Biochemist: What is the target, and where is the site?

Structural biologist: It is a GTP pyrophosphokinase from Erysipelotrichales, possibly a single domain. The site spans helices and adjoining loops. All structures and binding outcomes here are computed predictions rather than measurements.

Biochemist: The target sequence is MLELALEIAINAHKGQYDDCGMPYIFHPLHVACNVKTIKEKTVALLHDVIEDTEITLNDIKNYGFSNDIIEALDAITRSEDEDYSKYIETVSKNKIATKVKLADLDHNSDISRIKGPDKEDFKRLEKYKKAKEYLGSF

The starting 65-residue minibinder is MTESLRREYRRVMAIARRLEDDVRAIFGPSERLRDAVEIIRQFRRSYERDYRRELAEALRREARR

Folding the sequences together gives this model.
């Protein structure tokens, strides 16, 4: 199923770019590099698809991914109204989602990737640091 | 079970090679091309490590018979 996840992610993020002008697909690829199992890599590849594209969790279910993959994707996808601390607590209850989120936070916390960081960037980095400490304590 | 793992490996590597070709067409000769290609190659190496581990476990399971 990782092959299918890779194909879905490439197609779903087509035409999307990060703030530095790189095709967005390279973020899930980086996160996948920093997790240790094929199931974790599968979730890493798909972790922004629901949040950032027109593809829904139901669409992912219909592709035939296993229940543990679906549950991890559900846990790692933040709803718009969800309090951040509550979201991180939800992630912590799923082992695959925790591993993927730790790798995601490491990538997003790399200050060398931030062009001219301001007060909002440092606030975001501190939020990420606290989330990493909480998730890493399990 | 091992045949399924080997088929998936070949398909993943084929998709990664196609992605590398697409990236070369998009960026042309540039520093961004080198960075993008390196990310794809890091992913291939990372995936191959996990694939080898899972294949070895699957082969041990079959060998018990």
């Amino acid at each position: 199923m990782l092959e299918l996840a890779l194909e879905i992610a490439i197609n779903a993020h087509k035409g999307q770019y990060d703030d530095c002008g790189m095709p967005y697909i390279f973020h899930p690829l980086h996160v996948a590099c920093n997790v240790k199992t094929i199931k974790e890599k599968t979730v890493a590849l798909l972790h922004d698809v629901i949040e950032d594209t027109e593809i829904t969790l139901n669409d992912i279910k219909n592709y035939g991914f296993s229940n543990d993959i679906i549950e991890a994707l559900d846990a790692i996808t933040r709803s718009e109204d969800e309090d951040y601390s509550k979201y991180i607590e939800t992630v912590s209850k799923n082992k695959i989602a925790t591993k993927v989120k730790l790798a995601d936070l490491d990538h997003n916390s790399d200050i060398s990737r931030i062009k001219g960081p301001d007060k909002e960037d440092f606030k975001r980095l501190e939020k990420y640091k606290k989330a990493k400490e909480y998730l890493g304590s399990f | 079970m091992t045949e399924s793992l080997r088929r998936e490996y070949r398909r993943v590597m084929a998709i990664a090679r196609r992605l590398e070709d697409d990236v070369r067409a998009i960026f042309g000769p540039s520093e961004r091309l080198r960075d993008a290609v390196e990310i794809i190659r890091q992913f291939r190496r990372s995936y191959e490590r996990d694939y080898r581990r899972e294949l070895a476990e699957a082969l041990r399971r079959e060998a018990r018979r």

What do binder edits V23T and F27M do?

Structural biologist: The candidate ranks far higher and becomes the parent, the design that receives subsequent edits. The starting binder has no reliable placement. Now, on its first helix, Thr23 rests against target Phe26 and Met27 against target Pro23. Flexible methionine may fit better than a rigid ring, but neither edit is isolated.

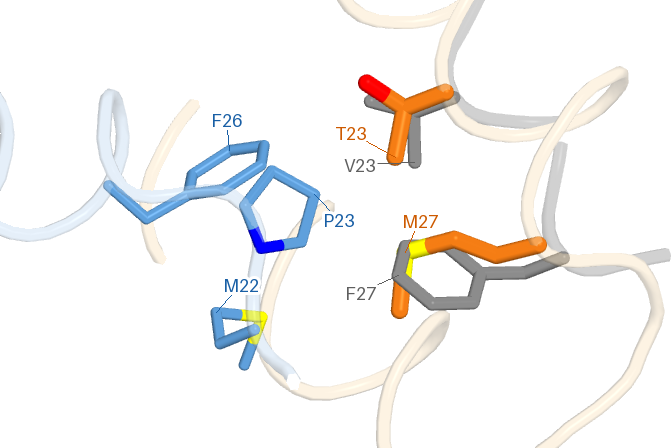
V23T and F27M near target Met22, Pro23 and Phe26, with old side chains gray, new ones orange and target residues blue. Here and below, any dashes link polar atoms that lie close in one sampled model; some don't hold up in repeat predictions, and the text doesn't count them.

Biochemist: What about R11V with D50S?

Structural biologist: They are predicted to boost binding, and both carry forward. Val11 still touches target Glu3 but loses arginine's salt bridge. On the second helix, Ser50 trades aspartate's salt bridge to target Lys41 for packing there and a hydrogen bond to the target's Lys36 backbone. A small hydroxyl may suit that loop.

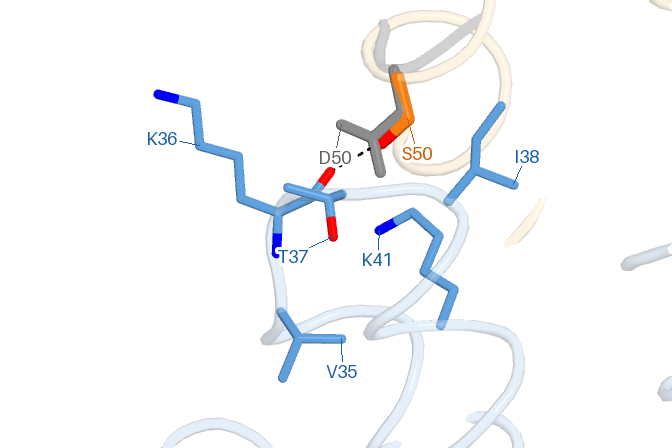
D50S near target Lys36, Thr37, Ile38 and Lys41.

Biochemist: And Y9L with R32N?

Structural biologist: This ranks lower, so the parent stays. Binder position 9 makes no consistent contact either way. On the second helix, Arg32 hydrogen-bonds to the target backbone at Cys20 and Gly21. Asn32 keeps only the Cys20 bond while touching target Met22, perhaps lacking arginine's reach and multiple donors.

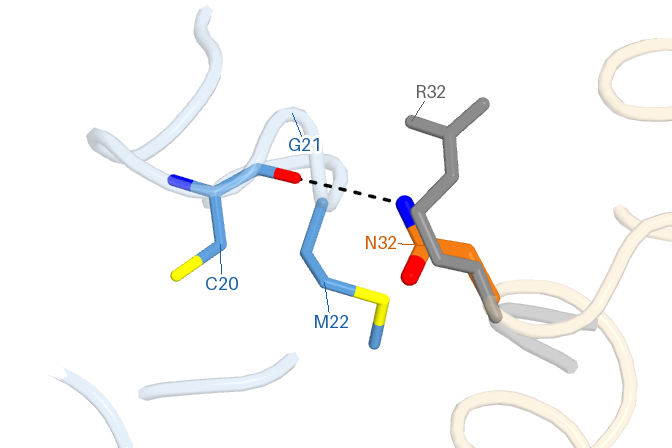
R32N beside target Cys20, Gly21 and Met22.

Biochemist: How do E8D and R65Q fare?

Structural biologist: About level, and neither is kept. On the first helix, the shorter Asp8 loses glutamate's hydrogen bonds to the backbone of target Met1 and Leu2, while binder Glu54 gains one to target Ile38. Binder position 65 stays outside the interface.

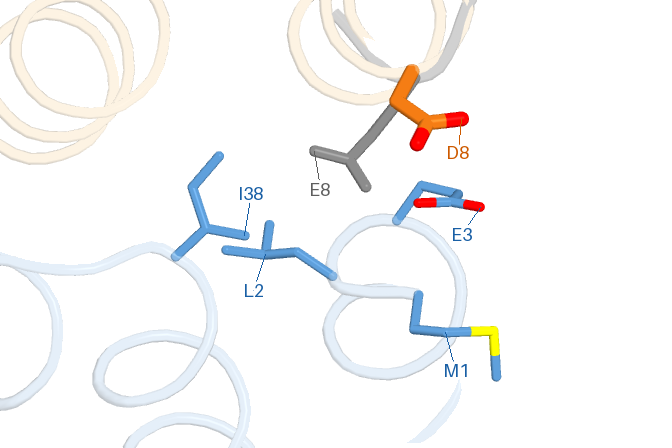
E8D with target Met1, Leu2, Glu3 and Ile38.

Biochemist: What about E8L and V12F?

Structural biologist: That candidate ranks far lower and is dropped. Leucine's side chain cannot make Glu8's hydrogen bonds. Phe12 meets target Glu3 and Leu6, where valine met Leu2 and Glu3. Binder Ile39 also loses target Leu29, so the added bulk may shift the helices.

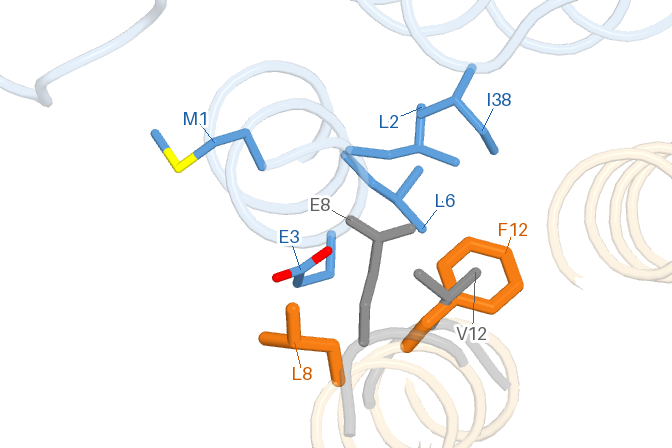
E8L and V12F near target Met1, Leu2, Glu3 and Leu6.

Biochemist: And E8S with A36E?

Structural biologist: They are predicted to diminish binding, so the parent stands. Ser8 replaces the backbone bonds with a hydrogen bond to target Glu3. Glu36 puts charge against target Met22 and Phe26, where alanine simply touched the ring, and binder Thr23 and Met27 lose their packing. That greasy patch may disfavor a carboxylate.

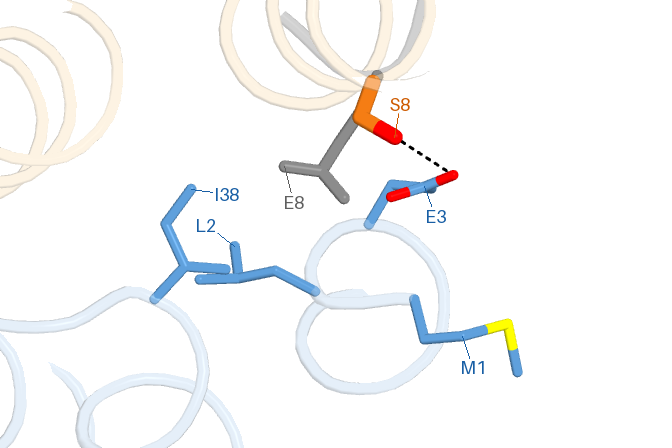
E8S near target Met1, Leu2 and Glu3.

Biochemist: What happens with R32Y and I40W?

Structural biologist: The pair ranks far lower and is discarded. Tyr32 loses the bond to target Gly21, though it gains one to Lys115. Trp40 extends beyond isoleucine's partner, target Phe26, to Leu6 and Leu29. Meanwhile, binder Ile15, Thr23 and Phe43 lose contacts, suggesting crowding.

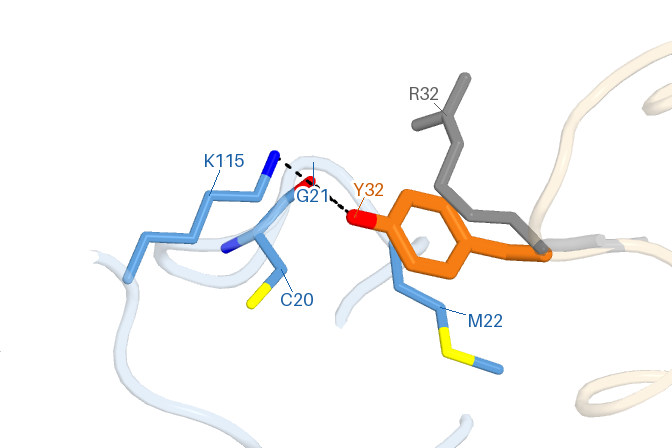
R32Y with target Cys20, Gly21, Met22 and Lys115.

Biochemist: How about M1S and V11R?

Structural biologist: This ranks higher and becomes the parent. Restored Arg11 adds a salt bridge to target Glu3, which valine only touched, and binder Phe43 gains target Leu6. Binder position 1 makes no stable contact, so charge pairing is a plausible contributor, though it is not isolated.

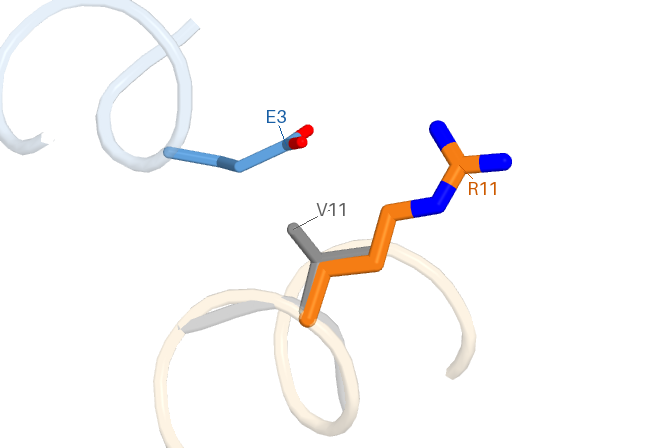
V11R beside target Glu3.

Biochemist: And R32K with F43Y?

Structural biologist: They are predicted to diminish binding greatly, and neither is kept. The binder docks differently. Position 32 leaves target Gly21 for Glu3, Leu6 and Glu7, while position 43 leaves target Leu6, Leu29 and Ala32 for Met22, Pro23 and Phe26. The original nonpolar patch may reject tyrosine's hydroxyl, or lysine may hold the loop poorly.

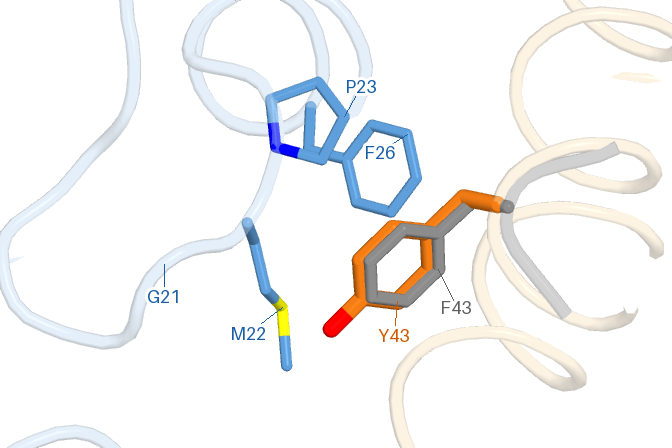
F43Y near target Met22, Pro23 and Phe26, with the old binder overlaid on the new pose.

Biochemist: What do A16L and Q42R do?

Structural biologist: The ranking hardly moves, so the parent remains. Leu16 reaches target Leu6, unlike alanine, but binder Phe43 loses that same partner. Arg42 only grazes target His30 and Cys33, much as glutamine grazed Cys33.

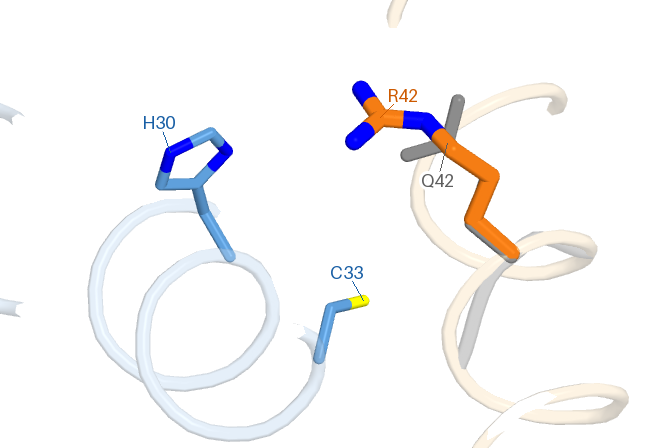
Q42R near target His30 and Cys33.

Biochemist: What about E8D with I15R?

Structural biologist: It roughly ties and is not adopted. Asp8 retains the backbone bonds here. On the first helix, Arg15 trades isoleucine's contact with target Glu3 for Ile10 and forms a salt bridge with target Glu7. Lost packing at binder Phe43 and Ser50 may offset that gain.

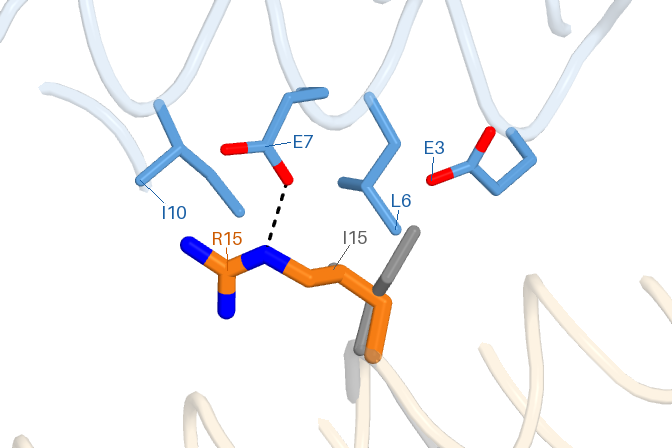
I15R with target Glu3, Leu6, Glu7 and Ile10.

Biochemist: And R11K with R53H?

Structural biologist: Predicted binding is essentially unchanged, and so is the parent. Lys11 touches target Glu3 without the salt bridge, and His53 gives up arginine's glancing contacts with target Lys36 and Thr37. Neither interaction appears essential.

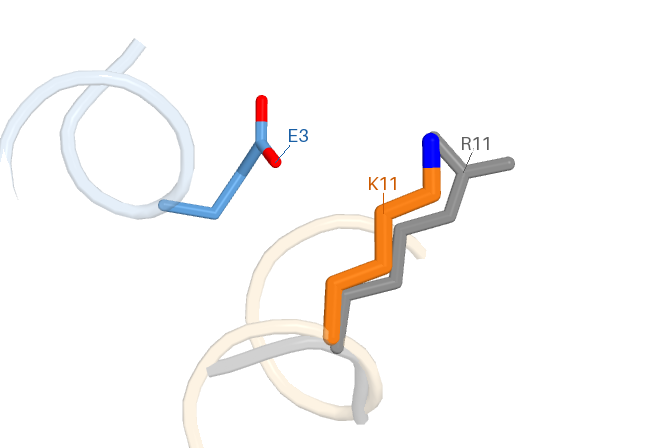
R11K beside target Glu3.

Biochemist: How does E8D fare with R11L?

Structural biologist: It ranks about the same and is set aside. Asp8 bonds only to target Met1's backbone, and Leu11 lies against target Glu3 without charge pairing. The salt bridge alone therefore does not explain the earlier gain from M1S and V11R.

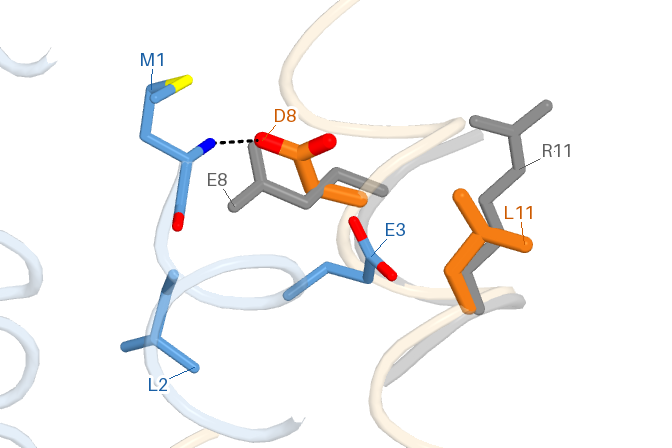
E8D and R11L near target Met1, Leu2 and Glu3.

Biochemist: What about M27L and A36G?

Structural biologist: They leave the ranking level, and the parent stays. Leu27 covers target Pro23 as methionine does, suggesting either aliphatic chain serves. Gly36 merely brushes target Met22 and Phe26, but binder Arg32 gains packing against Met22.

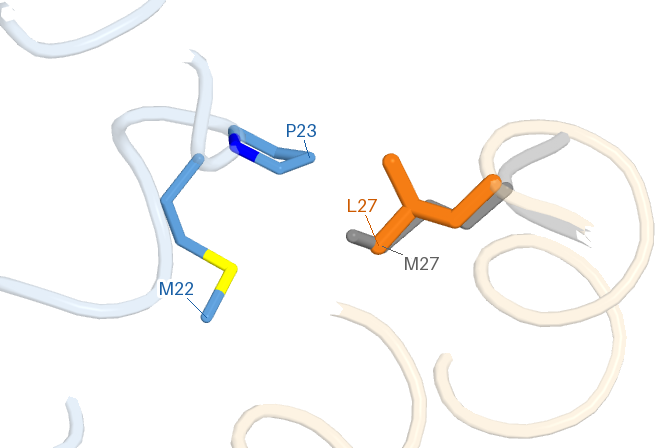
M27L beside target Met22 and Pro23.

Biochemist: And R18K with T23L?

Structural biologist: This ranks far lower and is rejected. On the first helix, Lys18 loses arginine's salt bridge to target Glu7. Leu23 still meets target Phe26, but binder Met27, Ile39 and Phe43 lose contacts. Lysine's shorter reach, leucine's bulk, or both could be responsible.

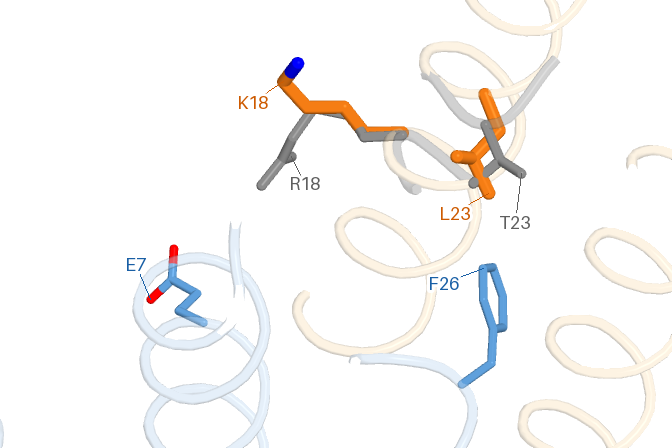
R18K and T23L with target Glu7 and Phe26.

Biochemist: What do I26Y and S46A do?

Structural biologist: They are predicted to diminish binding and are not kept. Tyr26 loses isoleucine's faint contact with target Tyr17. On the second helix, Ala46 lacks the hydroxyl that bonds to the target's Cys33 backbone and Lys41, which seems the likelier cost.

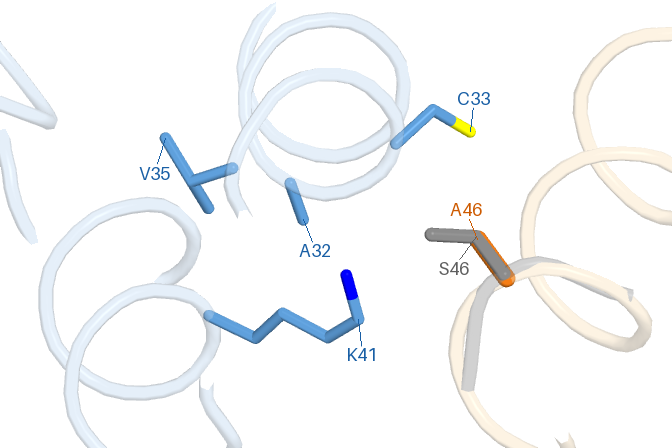
S46A near target Ala32, Cys33, Val35 and Lys41.

Biochemist: Which candidate ranks highest overall?

Structural biologist: The one carrying M1S, V23T, F27M and D50S, with Arg11 restored. It ranks far above the start and has a confidently predicted interface. Its sequence is STESLRREYRRVMAIARRLEDDTRAIMGPSERLRDAVEIIRQFRRSYERSYRRELAEALRREARR

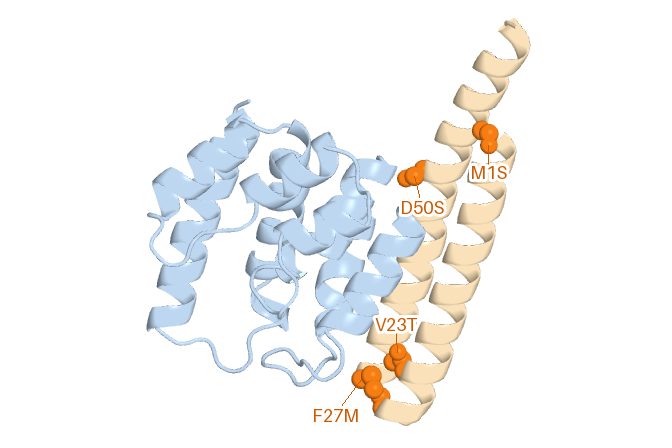
The whole complex, with the target pale blue, the binder pale orange and side chains that differ from the start as orange spheres.

Biochemist: So what does this target want from a binder?

Structural biologist: The predictions favor a closely fitted, largely nonpolar center: binder Phe43 against target Leu6, Leu29 and Ala32; binder Thr23, a small residue at 36, Ile39 and Ile40 around target Phe26; and methionine or leucine at binder position 27 over target Pro23.

Around that center, they favor an acidic binder residue at 8 by the target's amino terminus, Arg18 facing target Glu7, Arg32 at the target's Gly21 backbone, and serines at binder positions 46 and 50 for hydrogen bonding. Binder position 11 is more tolerant. Paired edits leave individual blame uncertain, but the predictions disfavor extra bulk at binder positions 12, 23 and 40, an acid at 36, tyrosine at 43, and replacing Arg18, Arg32 or Ser46.